# Fitting a helical minibinder to archaeal initiation factor 1A

A leucine projecting from a beta strand marked the binding site on the target, archaeal translation initiation factor 1A 2. Around it lay a mixture of nonpolar and polar side chains, against which a 78-residue minibinder set two helices.

Target sequence: MANYRSTIRHRNSGSRKSVSGDTHEVTRVRTPQKDRNEVLATVLNLLGSKRVTLQCMDGVVRMGRIPGSKKKRMWIREGDIVIANPWEIQDSKADVTWKYTRPQVEWLERKGYLN

Starting binder sequence: SAEEEDRRRHERVMRAFRRLVRLEFARARRRQGPLSEAQKAAIRRRAWRAYAPVIREHLREAGFDAVADALRPPFGDQ

Modelled complex:
């Protein structure tokens, strides 16, 4: 007899912070905004001291910096997808301002942002 | 030893380059289908030209000049 018991999904507590973060944009994946000079990038290598090498979707390889002003440290790993902001004076460098979760990356892939 | 650390650092840098190439191959395949060997070679050369100056600058800023000076394209030099 096949074991068809439905997977008991442990619902990790729905008690996120007391604020559910409920806005009209709920669950929308942040997309890079050209008017803010944002580009999507893949993390190639962790360089230490909050620096990473980035393959940016505009075709430029950049050295990315994780600004120390971030409220929480970003735990970035090789292969992660991020938003980068190239520096005005030195286009070979950028700030990393957002890290996507795995489900968000899958959404970006389906919508064609990672082509 | 310092030499072993440099070799390991060089290996990490080159592994990141190979990841870059794999990403560029995947992107190109999605846009235009299977890639010829000539297309792959062109992608590798373009990727190296984009990667090498950036990583050399970083290595020198971090004090790893020997690693920066030793970087070579891992293709076409044989």
């Amino acid at each position: 007899m096949a074991n068809y018991r439905s997977t008991i999904r442990h619902r990790n507590s729905g008690s996120r912070k007391s604020v559910s973060g409920d806005t009209h944009e709920v669950t929308r994946v942040r997309t890079p905004q050209k008017d803010r000079n944002e580009v999507l990038a893949t993390v190639l290598n962790l360089l230490g001291s909050k620096r990473v090498t980035l393959q940016c979707m505009d075709g430029v390889v950049r050295m990315g910096r994780i600004p120390g002003s971030k409220k929480k440290r970003m735990w970035i790993r090789e292969g992660d997808i991020v938003i980068a902001n190239p520096w005005e004076i030195q286009d070979s460098k950028a700030d990393v301002t957002w890290k996507y979760t795995r489900p968000q990356v899958e959404w970006l892939e389906r919508k064609g942002y990672l082509n | 030893s310092a030499e072993e650390e440099d070799r390991r650092r060089h290996e990490r840098v080159m592994r990141a380059f190979r990841r870059l190439v794999r990403l560029e191959f995947a992107r190109a395949r999605r846009r235009q289908g299977p890639l010829s060997e000539a297309q792959k070679a062109a992608i590798r050369r373009r990727a190296w030209r984009a990667y090498a100056p950036v990583i050399r600058e970083h290595l020198r800023e971090a004090g790893f000049d020997a690693v920066a000076d030793a970087l070579r394209p891992p293709f076409g030099d044989q």

Each mutant in this ranked series was made from the running best, the top design up to that point, and compared with it. All structures and binding outcomes here were computed, and none was measured.

In the starting model, that leucine, target L44, touched R19 and L20 of the binder's helix 1. Helix 2 lay alongside, with binder A50 on target V61 and binder V54 on target R62 and M63.

## The two helices against the strands

Once V54E was made in helix 2, the predicted interaction with the target was undermined. The valine had rested against target R62 and M63, whereas the glutamate mutant could not be placed reliably on the target. A nearby arginine might seem to invite an acidic partner, but a carboxylate is costly to remove from water, and this position probably needed nonpolar packing. The starting design remained the running best.

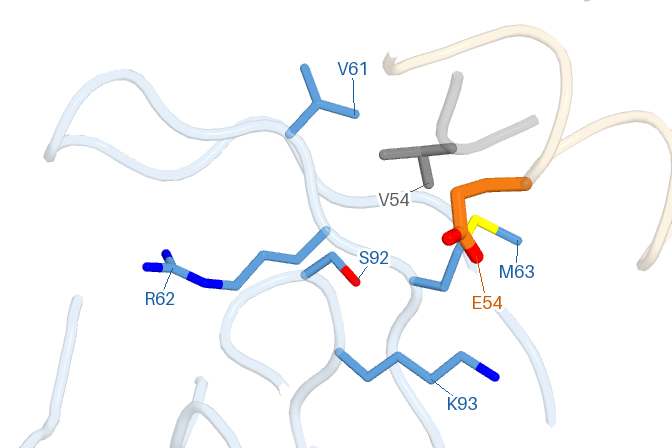
V54E near target V61, R62, M63 and K93, with the old side chain in gray, the new one in orange and target residues in blue. Only one of the repeated predictions is pictured each time, with dashes for its possible hydrogen bonds; only those that persist from model to model count as bonds in the text.

The replacement A16W, in helix 1, greatly weakened predicted affinity for the target. The alanine's methyl group had sat against target N45, and with tryptophan no dependable bound arrangement emerged. The helix probably passed too close to the strand to admit an indole ring, so alanine was retained.

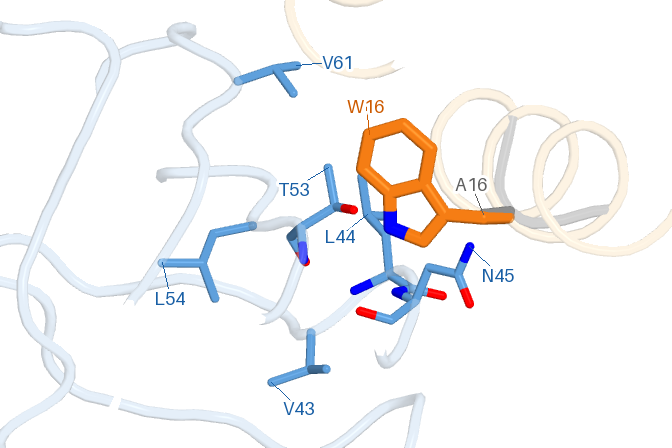
A16W, laid onto the earlier design's pose, with target V43, L44, N45 and T53.

In terms of modelled binding, the R31K mutant was essentially unchanged. The arginine, late in helix 1, had donated a hydrogen bond to the backbone of target N115, while the shorter lysine found no lasting partner. Packing of binder A50 on target V61 and of binder V54 on target M63 also lapsed. The bond to the target's terminal residue apparently contributed little, and the replacement was not carried forward.

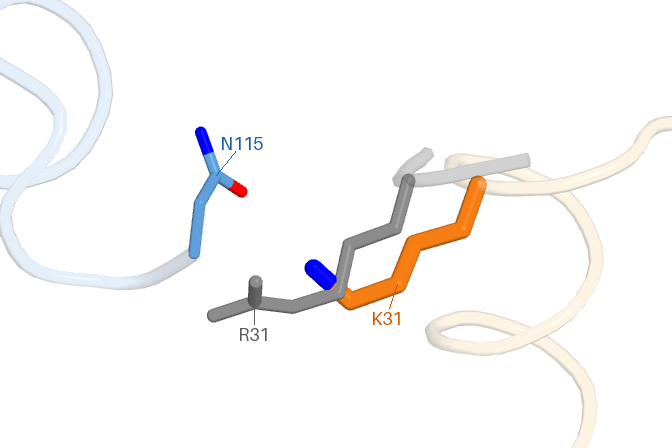
R31K beside target N115.

## The face of helix 2

The binder with I55Q was predicted to outbind the running best. The isoleucine had only grazed target L47 and T53, but the glutamine formed a hydrogen bond to T53. Packing also appeared between binder Y51 and target L44, and between binder V54 and target V61. An amide can pair with a threonine hydroxyl as a hydrocarbon cannot, and this pairing may have seated the helix more closely. The mutant became the running best.

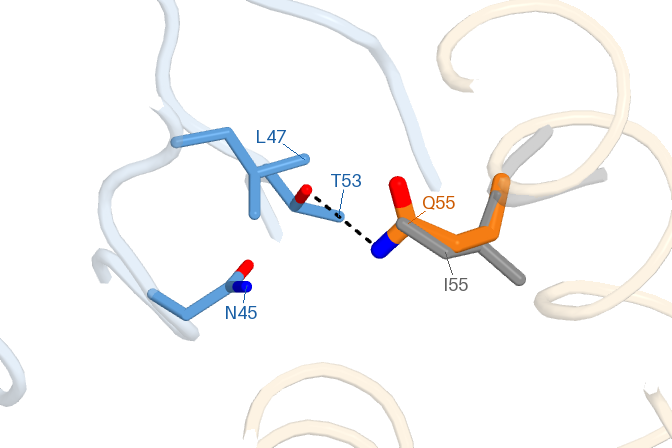
I55Q with target N45, L47 and T53.

Against the running best, the H58W mutant roughly tied on computed affinity. The histidine had lain against target L47, R51 and M63, and the tryptophan covered the same residues. There seemed to be room for a larger ring but no new partner for it, and histidine stayed.

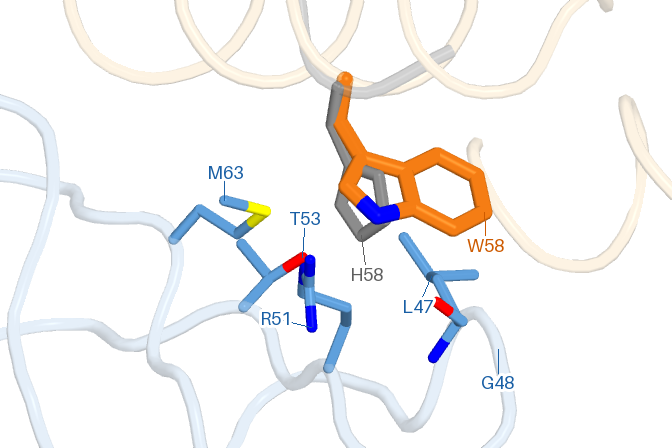
H58W with target L47, R51 and M63.

For the A50F mutant, the predicted strength of binding shrank sharply. The alanine had been in direct contact with target V61, and the phenylalanine mutant yielded no trustworthy pose. When a methyl group already reaches the target, there may be little space for anything more, so crowding by the rigid ring was the likely cause. The replacement was discarded.

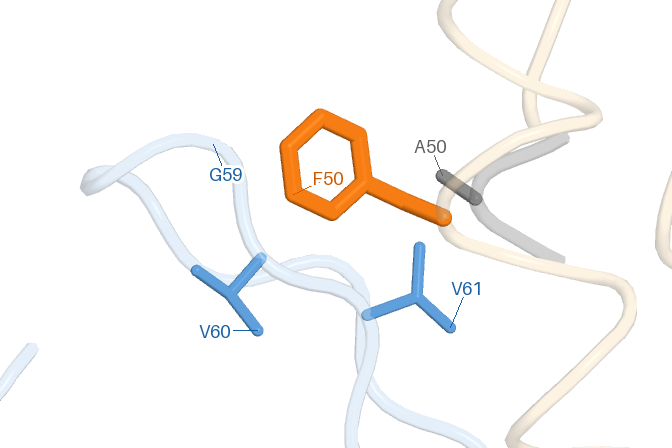
A50F with target G59, V60 and V61.

## Along helix 1

Once E24R was made, the modelled interaction was greatly strengthened. The glutamate had formed a hydrogen bond to target Q55; the arginine kept that partner and also reached the backbone of target G59. Farther along the helix, binder R27 packed against target N115 and recovered a bond to the backbone of target M57 seen in the starting model, while binder R30 bonded to the backbone of target L114.

Arginine is long and can donate hydrogen bonds to backbone carbonyls, which a charged glutamate cannot. That may have helped this end of the helix settle against the target's loops, although the gain need not have come from the G59 bond itself. E24R joined I55Q in the running best.

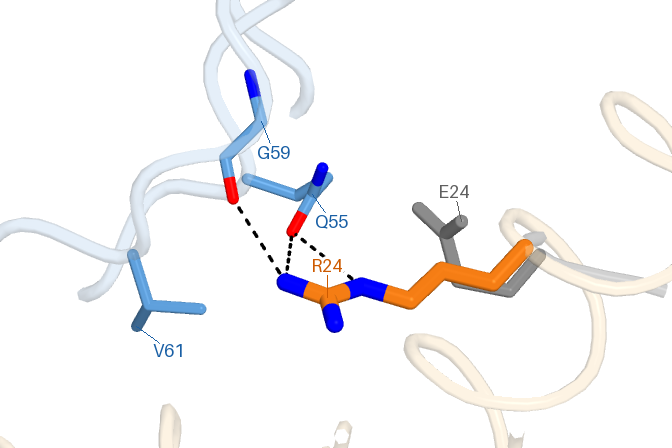
E24R with target Q55, G59 and V61.

The replacement R9M, early in helix 1, left predicted affinity about as it was. The arginine had made no persistent contact, whereas the methionine touched target L47, and binder R12 gained a hydrogen bond to the backbone of target L46. These additions brought no clear benefit, perhaps because contacts at the rim stay partly exposed to water. The running best kept R9.

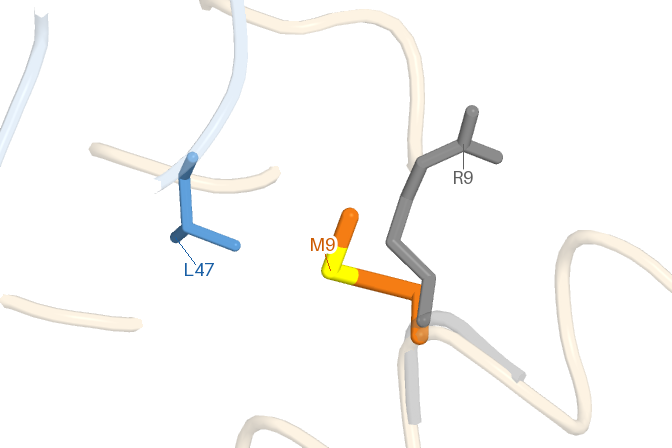
R9M beside target L47.

In terms of computed binding, the A16G mutant was improved. In the running best the alanine had pressed on target L44 and N45, which the glycine scarcely reached. New contacts formed elsewhere: binder R19 packed on target G79, binder Y51 hydrogen-bonded to target N45, and binder H58 bonded to the backbone of target L47. Glycine usually costs a helix some stability, but here removing the methyl group plausibly let both helices fit better. A16G was carried forward with E24R and I55Q.

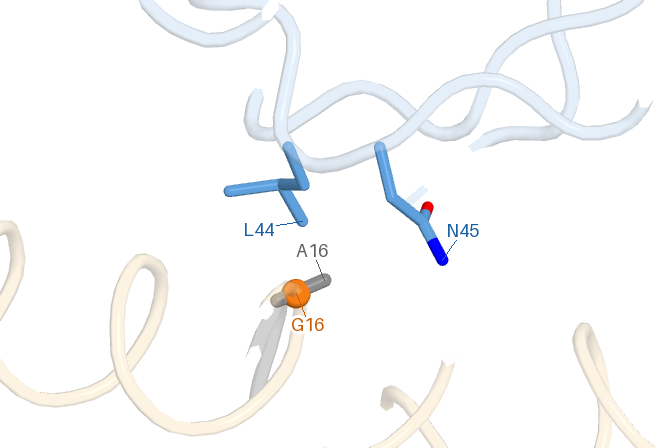
A16G with target L44 and N45.

## Around target V61, L44 and E78

The binder with A50M was predicted to underperform the running best. The methionine on helix 2 kept the alanine's contact with target V61 and extended to V60, but binder H58 lost its packing on target M63. Extra bulk may have shifted the helix. The penalty was milder than with phenylalanine, consistent with a flexible chain adapting better than a ring to a narrow space. Alanine was kept.

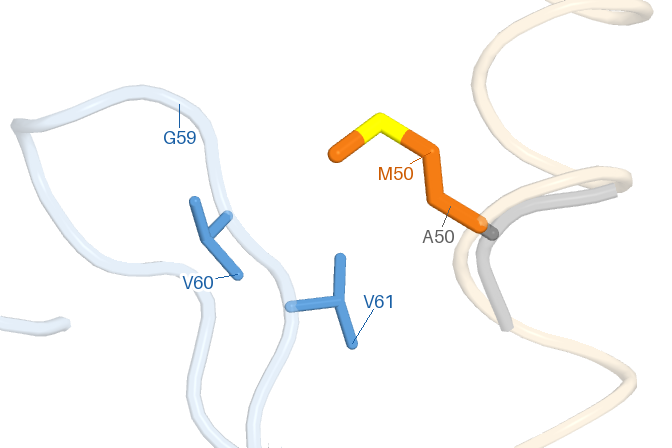
A50M with target G59, V60 and V61.

Against the running best, the R19L mutant came out about level on predicted affinity. The arginine on helix 1 had spread over target L44, E78 and G79 and formed a salt bridge with E78, while the leucine touched only L44. Binder V13 gained packing on target L47, and binder Q55 packed on target T53 and bonded to target N45, although binder H58 lost its bond to the target L47 backbone. Either the gains offset the losses or the salt bridge was worth little. The running best stood.

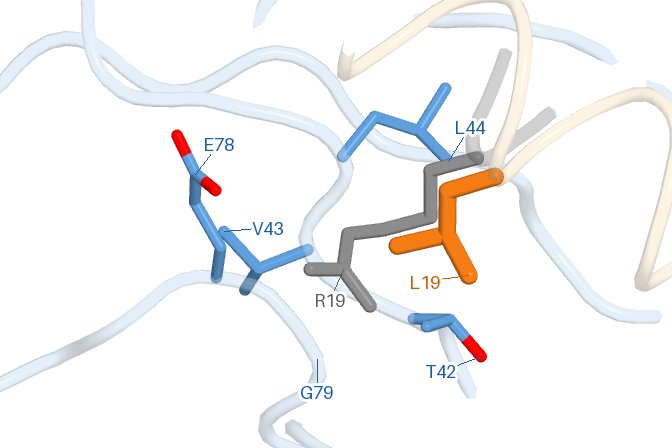
R19L with target L44, E78 and G79.

For the G16F mutant, the expected strength of binding fell steeply. The phenylalanine lay on target N45, which the glycine had hardly touched, and binder R27 gained packing on target M57. Binder R19, however, no longer packed on target L44, E78 or G79. The ring probably wedged this part of helix 1 away from the strand. Glycine was retained, and the four residues compared here followed a trend in size, with glycine ahead of alanine and both aromatics far behind.

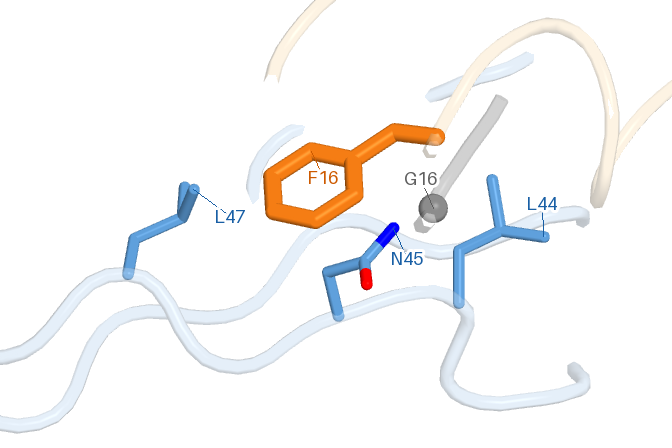
G16F with target L44, N45 and L47.

Once R19W was made, the computed interaction was weakened. The tryptophan preserved the arginine's contacts with target L44 and G79 but gave up both the packing and the salt bridge with E78. Leucine had lost E78 without a clear penalty, so that loss alone was an insufficient explanation. The broad, rigid indole may simply have fitted less well than either aliphatic chain. Arginine remained.

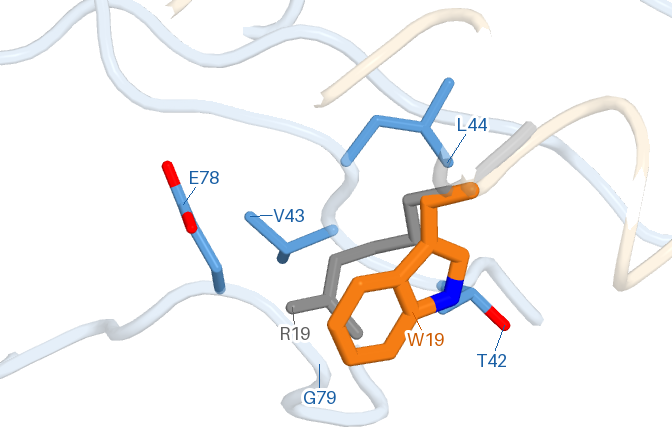
R19W with target L44, E78 and G79.

## Polar contacts and the packing beside them

The reverse replacement R24E left predicted affinity roughly where it stood. The glutamate held the hydrogen bond to target Q55 but not the arginine's bond to the G59 backbone. Binder R27 and R30 lost their bonds to the backbones of target M57 and L114, and binder L20 lost contact with target V61, while binder H58 gained packing on target R51.

The contacts did not explain why undoing a large gain cost so little. The binder had acquired A16G in the meantime, so the value of arginine may have depended on the rest of the sequence. With no advantage to the reversal, R24 stayed.

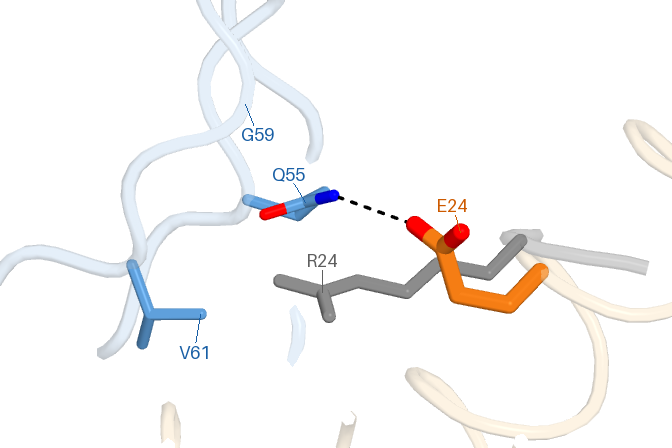
R24E with target Q55, G59 and V61.

As for modelled binding, the R15E mutant was effectively unchanged. The arginine on helix 1 had only brushed target E78, and the glutamate had no stable contact. Binder R19 exchanged its salt bridge with target E78 for a hydrogen bond to the backbone of target L44. Tolerance of this charge reversal again suggested that pairing with E78 was dispensable. The replacement was not adopted.

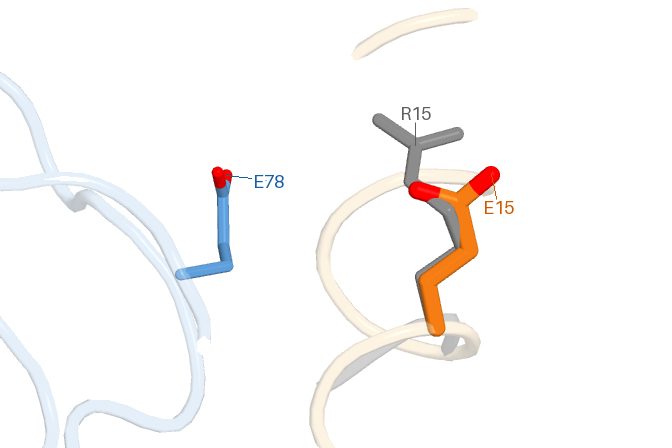
R15E beside target E78.

The binder with L20V fell short of the running best in predicted binding. The leucine, in the middle of helix 1, had spanned target L44, Q55 and V61. Valine still touched the first two but no longer reached V61, and a new hydrogen bond from binder Q55 to target N45 did not make up the difference. The shorter side chain probably left this central patch underfilled, and its beta branching is also less favorable in a helix. Leucine was kept.

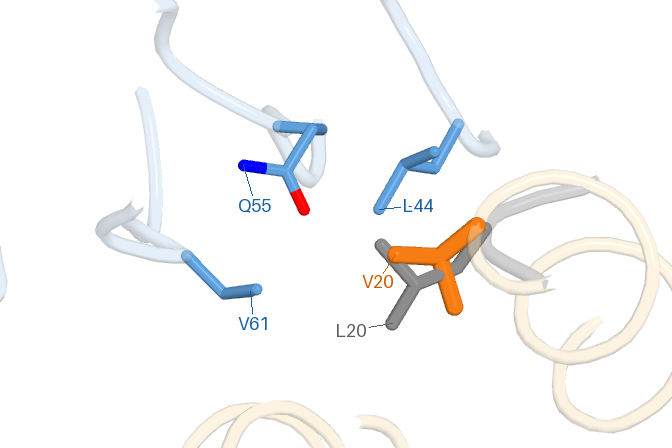
L20V with target L44, Q55 and V61.

Against the running best, the binder's Q55N mutant approximately tied on computed affinity. Asparagine on helix 2 made the hydrogen bond to target T53 as glutamine had. Binder R9 also bonded to the backbone of target L47, and binder H58 packed on target R51. The amide group appeared to matter more than the length of the chain bearing it, and glutamine stayed.

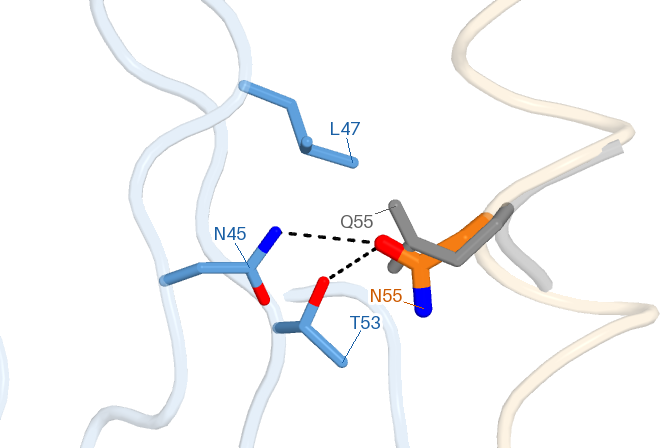
Binder Q55N with target N45, L47 and T53.

## The whole interface

The best design overall carried A16G/E24R/I55Q. Its predicted binding was far better than that of the start, and its interface was modelled with confidence.

Final binder sequence: SAEEEDRRRHERVMRGFRRLVRLRFARARRRQGPLSEAQKAAIRRRAWRAYAPVQREHLREAGFDAVADALRPPFGDQ

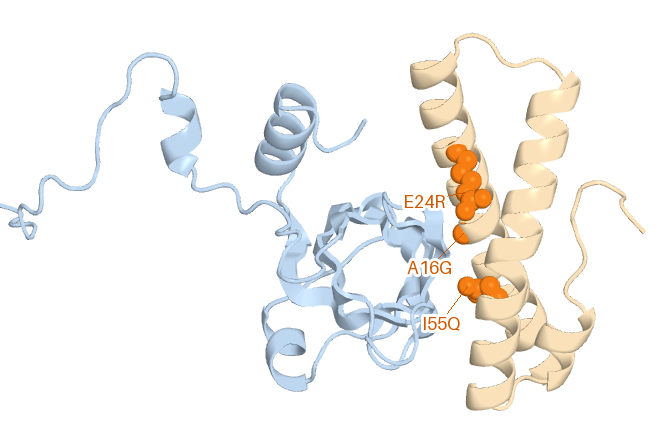
The final complex, with the target in pale blue, the binder in pale orange and the replacements A16G/E24R/I55Q as orange spheres.

The predictions favored a nonpolar center laid across the target's strands. Binder L20 reached from target L44 to V61, binder V54 covered target V61 and M63, and binder L23 and Y51, which were never varied, packed on target T42 and L44 respectively. Beside this center, the models preferred very small residues, with glycine at binder position 16 and alanine at 50.

Around that packing, the predictions favored an amide at binder position 55 to pair with target T53. Arginine at binder position 24, reaching target Q55 and the G59 backbone, helped greatly in one background and made little difference in another. Binder position 19 accepted arginine or leucine, position 58 accepted histidine or tryptophan, and positions 9, 15 and 31 were indifferent to the replacements tried. The choices to avoid, according to the models, were bulky side chains at binder positions 16 and 50, tryptophan at 19, the shorter valine at 20 and an acidic side chain at 54.